# Side-chain swaps in a nanobody against an Enterobacterales cytoplasmic protein

The target is a cytoplasmic protein from Enterobacterales, possibly a single domain: MTTPRHELDIAPAQPPYDQDEIVDALMEGAVLTRLGGLRVLRVGDNVFINSERLEMANAEAADALCRYTIIGKKELGEALQDSAFVTELTELINQGYWFFNE

The starting nanobody, numbered sequentially along its chain: EVQLVESGGGVVQPGGSLRLSCAASGFTLSNYGMYWYRQAAGIERELIASISRRGSTKYVDSVKGRFTISRDNSENTMYLQMNSLRAEDTGLYYCAAVNRGIGGGRYTEVGYWGQGTLVTVSS

Modelled complex:
Amino acid sequence: MTTPRHELDIAPAQPPYDQDEIVDALMEGAVLTRLGGLRVLRVGDNVFINSERLEMANAEAADALCRYTIIGKKELGEALQDSAFVTELTELINQGYWFFNE
Amino acid sequence: EVQLVESGGGVVQPGGSLRLSCAASGFTLSNYGMYWYRQAAGIERELIASISRRGSTKYVDSVKGRFTISRDNSENTMYLQMNSLRAEDTGLYYCAAVNRGIGGGRYTEVGYWGQGTLVTVSS
């Protein structure tokens, strides 16, 4: 019997959220938590999650995702008006890298 | 009692049209995202169309341009208009509702499923 490999506890959203559902939830006071054990690195304008580069259009928003493990509308601020950022955030949530708290 | 009930399935020739309905009873759809899934024989159920609380829609590529999802919260009903039907569209069609009010939590799951309505596209 082989030793199990260490893996992240990833729970993709099923069914996936739409972008407007993400924005509505955040404006209503919902809070997102970053998946524990997720490796997040920023090098210049690039953000890497588990060694995969993400394309981020908004540098301030990319910084917030790297700096914080808990974010809401306050931390995200005006980035929620940036449709490119909201698209990327929605993909992160749908993959299970960030998830809403109860 | 709480349930979702699909209707409108049937037999149609290729190129034909059908309109499916999904009616909710025992709860209101206003805080729910709504979804159509289909299941062909021997295949896992697949998501094909979604509509958010605000009416934003998404489709898988195989139905894009041919199918239109819509909702009428005052009638507590969701619809799927299916045009230009193909043999590969044959299967059981299910509606699903997910509560999209405040957040939804880490382990989002479908809250309600319909029983399914059969669509057969035969030449």

Every structure and effect described here comes from a computer model's assessment of the interface, not from measurement.

## Round 1: R54K, V98I, Y107F

Binder Arg54 touches target Asp20 and forms a salt bridge with Asp24, while Val98 rests on target Pro15 and Tyr107 on target Ala11. What happens when they become lysine, isoleucine and phenylalanine?

Prediction: The swaps are predicted to be beneficial, and this becomes the parent sequence, the base for further changes. The binder shifts, placing Phe107 against target Tyr17, Ala25 and Phe100, a patch that plausibly suits a ring without a hydroxyl. Lys54 and Ile98 keep the old partners, while binder Arg53 loses its salt bridge to target Glu28. No swap can be credited alone.

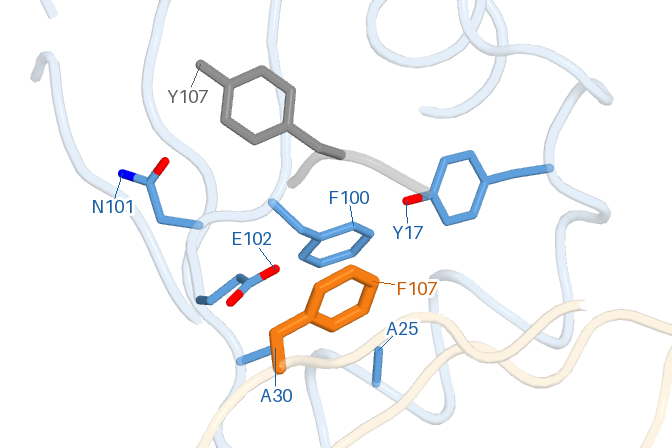
Y107F near target Tyr17, Ala25 and Phe100, with the old binder overlaid on the new pose, the old side chain gray, the new orange and target residues blue. The close-ups each come from a single predicted structure, whose polar contacts are dashed; only those that persist from model to model count as bonds in the text.

## Round 2: G33S, I102V, V110Y

Binder Ile102 lies against target Glu28 and Ala30, whereas Gly33 and Val110 have no lasting partners. How do Ser33, Val102 and Tyr110 fare?

Prediction: They are predicted to destabilize the complex, so the parent sequence stays. Ser33 hydrogen-bonds to target Glu21, Val102 keeps both contacts, and Tyr110 finds none. The pose shifts, and binder Arg53 trades target Asp24 for Glu28, a rearrangement that may offset the new bond.

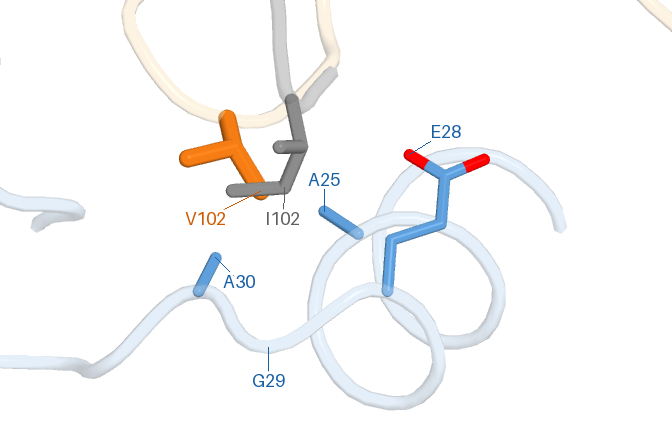
I102V beside target Glu28 and Ala30.

## Round 3: Y35F, R100Y, F107N

Binder Arg100, in CDR3, pairs with target Glu21, lies against Pro15 and Tyr17, and hydrogen-bonds to the Pro15 backbone. What if it becomes tyrosine, while Tyr35, on target Pro15, loses its hydroxyl and Phe107, on the Tyr17 patch, becomes asparagine?

Prediction: A strongly deleterious effect is predicted, and the swaps are dropped. The binder cannot be placed reliably. Losing both a charge pair and a nonpolar anchor is a likely cause.

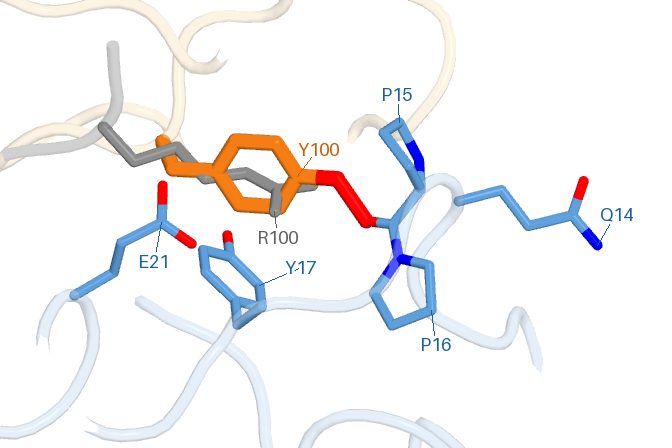
R100Y near target Pro15, Tyr17 and Glu21.

## Round 4: K54N, I102M, F107Y

Binder Lys54 pairs with target Asp24, Ile102 touches target Glu28 and Ala30, and Phe107 covers the Tyr17 patch. How do asparagine, methionine and tyrosine compare?

Prediction: This set is predicted to destabilize the complex greatly and is discarded. No dependable pose emerges. Asn54 gives up a positive charge beside the target's acidic helix, and the restored hydroxyl at 107 may fit the patch poorly.

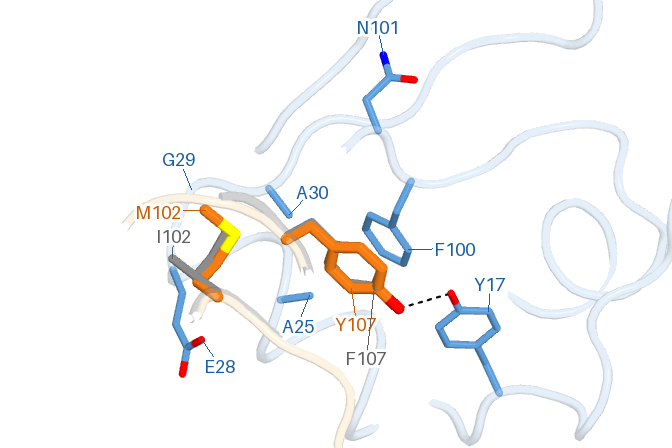
F107Y and I102M near target Tyr17, Ala25, Glu28 and Phe100.

## Round 5: N31I, I102V, T108S

Binder Asn31 and Thr108 make no persistent contact, and Ile102 meets target Glu28 and Ala30. What follows from isoleucine at 31, valine at 102 and serine at 108?

Prediction: The parent sequence stands, as the combination is predicted to be strongly deleterious. The binding position becomes uncertain, and the old contacts do not explain so large an effect.

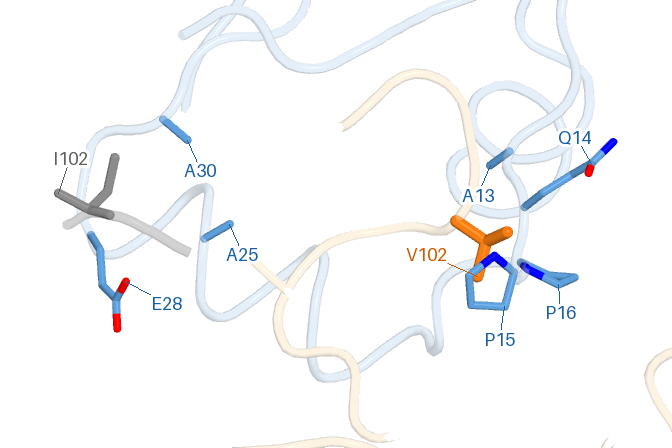
I102V near target Glu28 and Ala30, with the variant overlaid on the parent's pose.

## Round 6: K58L, R100Y, I102M

Binder Lys58 grazes target Tyr17 and Asp18, Arg100 holds target Pro15, Tyr17 and Glu21, and Ile102 touches target Glu28 and Ala30. What do leucine, tyrosine and methionine do there?

Prediction: They are predicted to destabilize the complex severely, leaving no trustworthy pose, and are not kept. Removing two positive charges probably suits this acidic surface poorly.

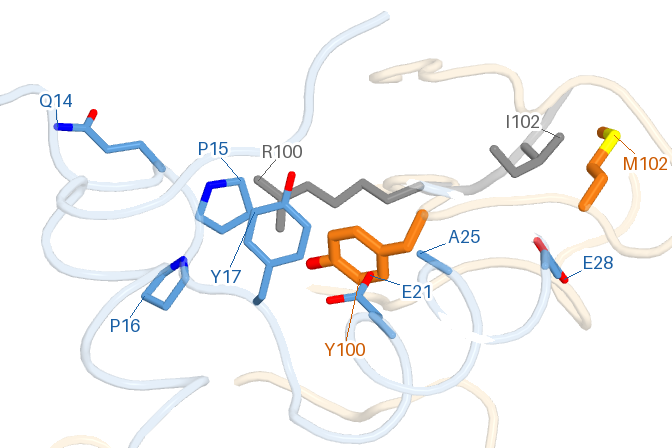
R100Y and I102M, overlaid on the parent's pose, near target Pro15, Glu21 and Glu28.

## Round 7: Y35E, S52G, K54R

Binder Tyr35 sits on target Pro15, Ser52 on target Asp18, and Lys54 by target Asp20 and Asp24. What if they become glutamate, glycine and arginine?

Prediction: The variant is predicted to be strongly deleterious and is set aside. It docks differently, with Glu35 unengaged, Gly52 brushing target Glu102, and Arg54 skimming target Gly29, Val31 and Glu102. Replacing a ring on proline with a negative charge near an acidic surface may drive the move.

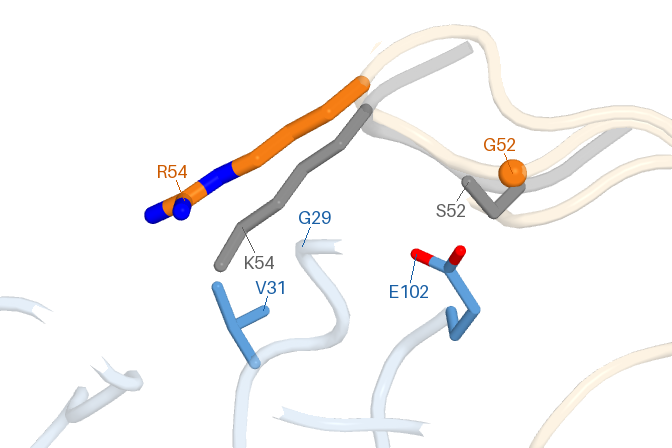
K54R and S52G near target Gly29, Val31 and Glu102, with the old binder overlaid on the new pose.

## Round 8: S52K, S56Y, F107I

Binder Ser52 contacts target Asp18, Ser56 just reaches it, and Phe107 meets target Tyr17, Ala25 and Phe100. How do lysine, tyrosine and isoleucine perform?

Prediction: Marked destabilization is predicted, so the parent sequence remains. Lys52 gains a salt bridge to target Glu21, but Tyr56 has no partner and binder Arg53 loses target Asp24. Ile107 keeps target Phe100 and adds a backbone hydrogen bond to Asn101, yet leaves Tyr17 and Ala25. The new polar contacts apparently cannot repay these losses.

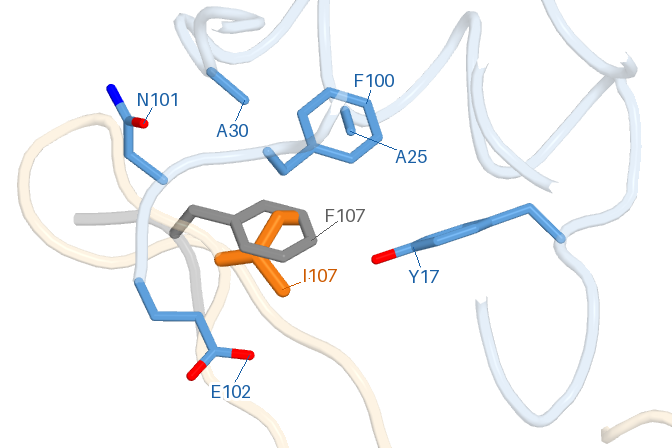
F107I near target Tyr17, Ala25, Phe100 and Asn101.

## Round 9: R53K, K58Y, R100Y, F107L

Binder Arg53 and Arg100 pair with target Asp24 and Glu21, Lys58 skims target Tyr17 and Asp18, and Phe107 occupies the Tyr17 patch. What comes of Lys53, Tyr58, Tyr100 and Leu107?

Prediction: Together they are predicted to be highly deleterious and are dropped. The model settles on no clear arrangement. As in round 3, losing both Arg100 and the Phe107 ring is a plausible cause.

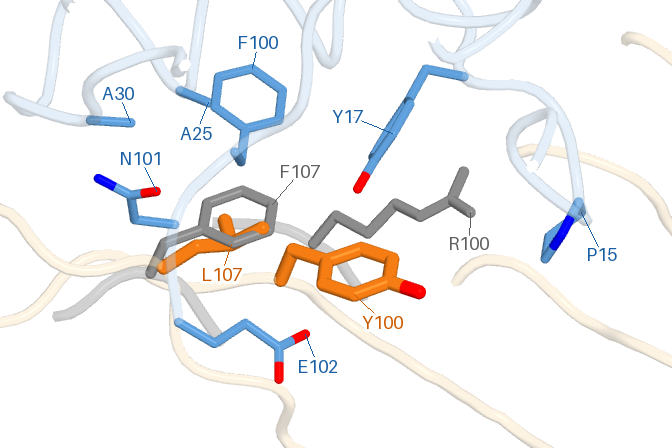
F107L and R100Y near target Pro15, Tyr17 and Phe100.

## Round 10: S52A, R53K, R100M, R106Y

Binder Ser52, Arg53, Arg100 and Arg106 contact target Asp18, Asp24, Glu21 and Glu102, respectively. What if they become alanine, lysine, methionine and tyrosine?

Prediction: The swaps are predicted to destabilize the complex greatly, and none is retained. The pose is unresolved. Methionine is long like arginine but cannot reproduce Arg100's salt bridge or side-chain hydrogen bonding, which may contribute.

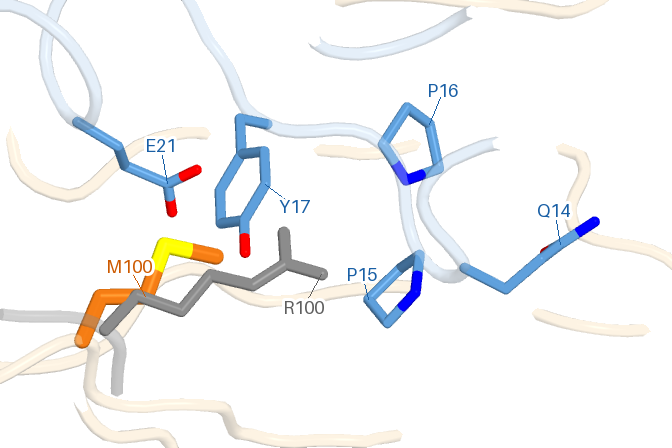
R100M near target Pro15, Tyr17 and Glu21.

## Round 11: K54R, R106S, T108G

Binder Lys54 meets target Asp20 and Asp24, Arg106 rests on target Glu102, and Thr108 lacks a regular partner. How do arginine, serine and glycine compare?

Prediction: The result is predicted to be deleterious, leaving the parent sequence in place. Arg54 keeps the Asp24 salt bridge and binder Lys58 gains one to target Asp18, but Ser106 and Gly108 only brush target Glu102 and Tyr17. Lost packing and a floppier CDR3 may be responsible.

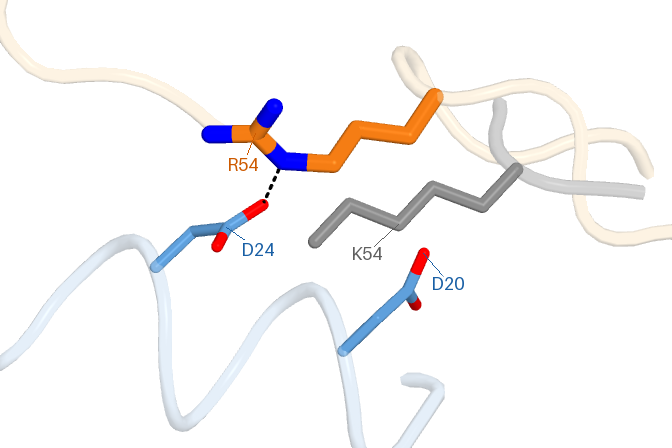
K54R beside target Asp20 and Asp24.

## Round 12: Y35R, S52R, I98L

Binder Tyr35 and Ile98 both lie against target Pro15, and Ser52 touches target Asp18. What do arginines at 35 and 52 and leucine at 98 bring?

Prediction: They are predicted to be strongly deleterious and are discarded. No reliable pose is found. Extra positive charge seems insufficient when it disturbs the packing around the proline or crowds a small residue's place.

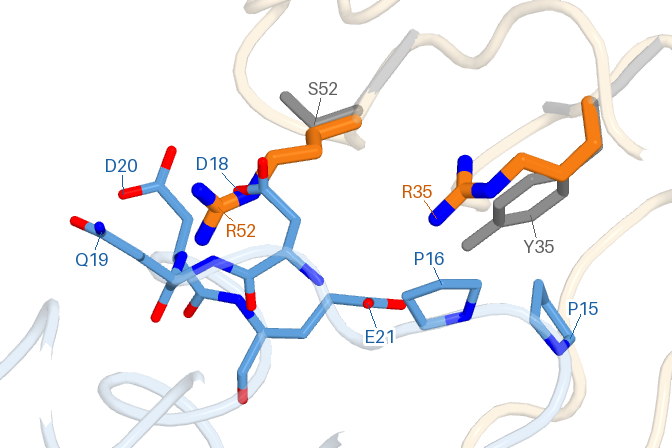
S52R and Y35R, overlaid on the parent's pose, near target Pro15 and Asp18.

## Round 13: K54R, N99F, I102V, G111Q

Binder Lys54 contacts target Asp20 and Asp24, Ile102 touches target Glu28 and Ala30, and Asn99 and Gly111 hold nothing consistently. What happens with Arg54, Phe99, Val102 and Gln111?

Prediction: This set is predicted to stabilize the complex and becomes the parent sequence. Arg54 forms salt bridges with both aspartates, Val102 keeps the old contacts, Gln111 grazes target Gln14, and Phe99 has no partner. Binder Phe107 also reaches target Ala30. Arginine's broad charged group may help by spanning two acids, but K54R and I102V each appear in deleterious sets too, so context seems to matter.

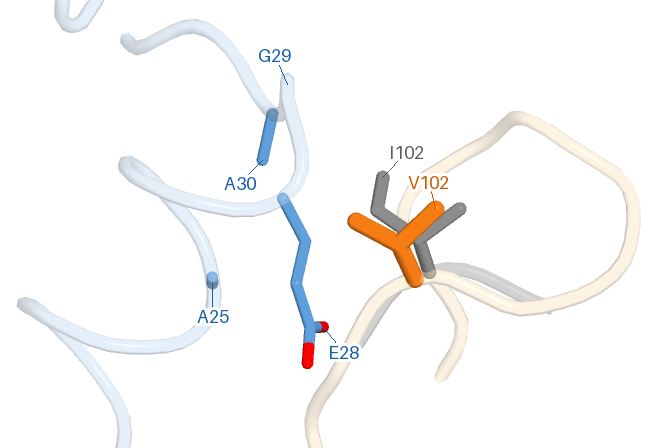
I102V near target Ala25, Glu28 and Ala30.

## Round 14: G33S, K58T, V110Y

Binder Gly33 and Val110 lack stable contacts, and Lys58 lightly touches target Tyr17 and Asp18. How does this parent respond to Ser33, Thr58 and Tyr110?

Prediction: The swaps are predicted to be beneficial and are carried forward. Ser33 hydrogen-bonds to target Asp18, and binder Ser52 gains a hydrogen bond to target Asp20. Thr58 and Tyr110 stay unengaged, and Phe107 loses target Ala30. The added hydrogen bonds may explain the gain. Every swap from round 2 is now present, in a different background and with a different partner for Ser33.

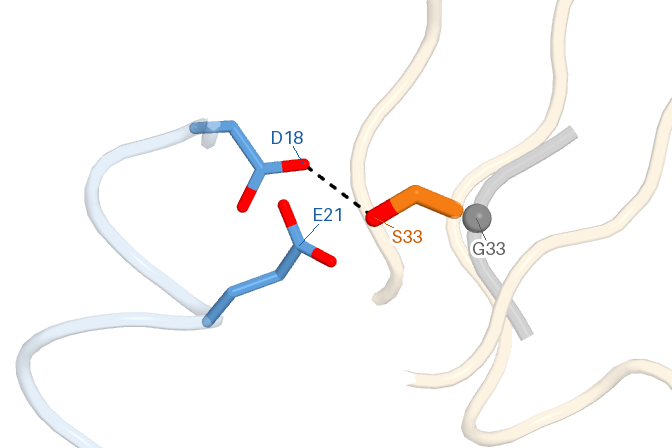
G33S near target Asp18 and Glu21.

## Round 15: N31I, T58K, I98V

Binder Asn31 and Thr58 have no lasting partners, while Ile98 rests on target Pro15. What if they become isoleucine, lysine and valine?

Prediction: The change is predicted to destabilize the complex and is not adopted. Val98 still meets Pro15, and Ile31 and Lys58 engage nothing. Binder Tyr35 gains target Pro16, but Ser33 switches from target Asp18 to Glu21 and Ser52 loses its packing against target Asp20. That switch echoes round 2, hinting at a less favorable seating.

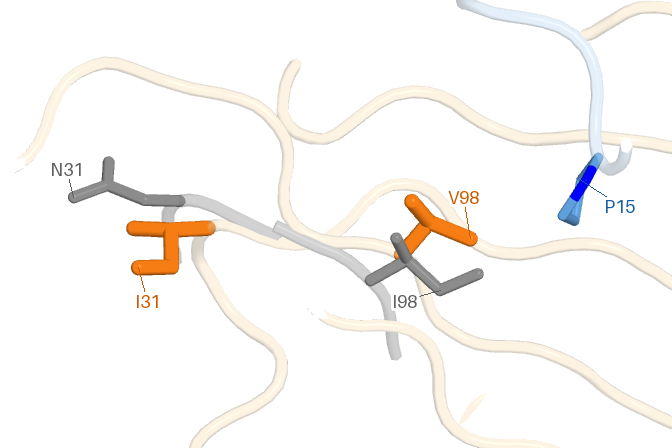
I98V and N31I, shown with target Pro15.

## Round 16: S33H, Y35W, S52Y, R100V

Binder Ser33 and Ser52 hydrogen-bond to target Asp18 and Asp20, Tyr35 sits on target Pro15, and Arg100 engages target Pro15, Pro16, Tyr17 and Glu21. What results from histidine at 33, tryptophan at 35, tyrosine at 52 and valine at 100?

Prediction: A strongly deleterious effect is predicted, with no credible pose, and the parent sequence stays. The larger rings probably crowd the interface, while valine cannot supply arginine's reach or charge.

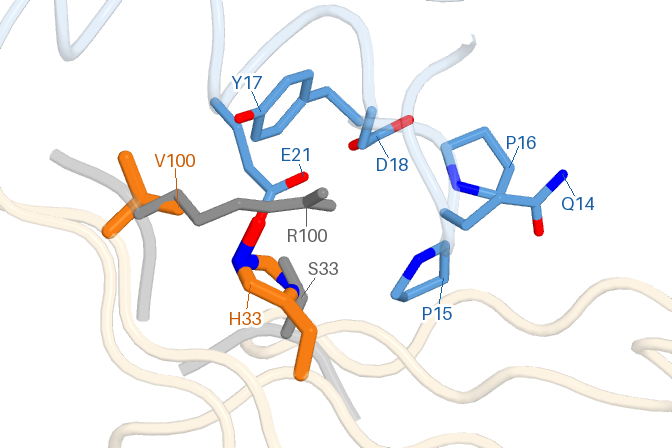
R100V and S33H near target Pro15, Asp18 and Glu21.

## Which design comes out best?

The round 14 design, combining the swaps kept in rounds 1, 13 and 14, is predicted to form a far more stable complex than the start. Its net changes are G33S, K58T, V98I, N99F, I102V, Y107F, V110Y and G111Q, with position 54 back at arginine.

Final sequence: EVQLVESGGGVVQPGGSLRLSCAASGFTLSNYSMYWYRQAAGIERELIASISRRGSTTYVDSVKGRFTISRDNSENTMYLQMNSLRAEDTGLYYCAAIFRGVGGGRFTEYQYWGQGTLVTVSS

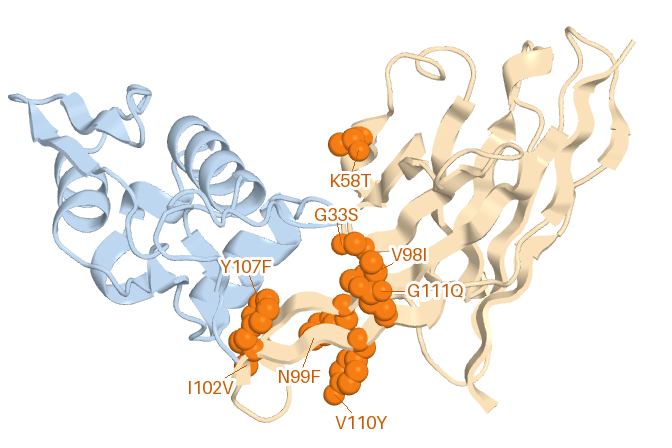
The whole final complex, with the target pale blue, the binder pale orange and side chains that differ from the start as orange spheres.

## What does this target want from a binder?

The predictions favor positive charges placed along the target's acidic helix: binder Arg53 at Asp24, Arg54 at Asp20 and Asp24, and Arg100 at Glu21. Arg100 also hydrogen-bonds to the backbone of target Pro15 and Pro16, and every set replacing it is predicted to be strongly deleterious.

They also favor close nonpolar packing, with binder Tyr35 and Ile98 on target Pro15, Phe107 on target Tyr17, Ala25 and Phe100, and valine or isoleucine at 102 against target Glu28 and Ala30. Small serines at binder positions 33 and 52 suit target Asp18 and Asp20.

The predictions disfavor bulk at binder position 52, charge at 35, methionine at 102 and loss of the ring at 107. Since the swaps always come in groups, each of these preferences remains an inference.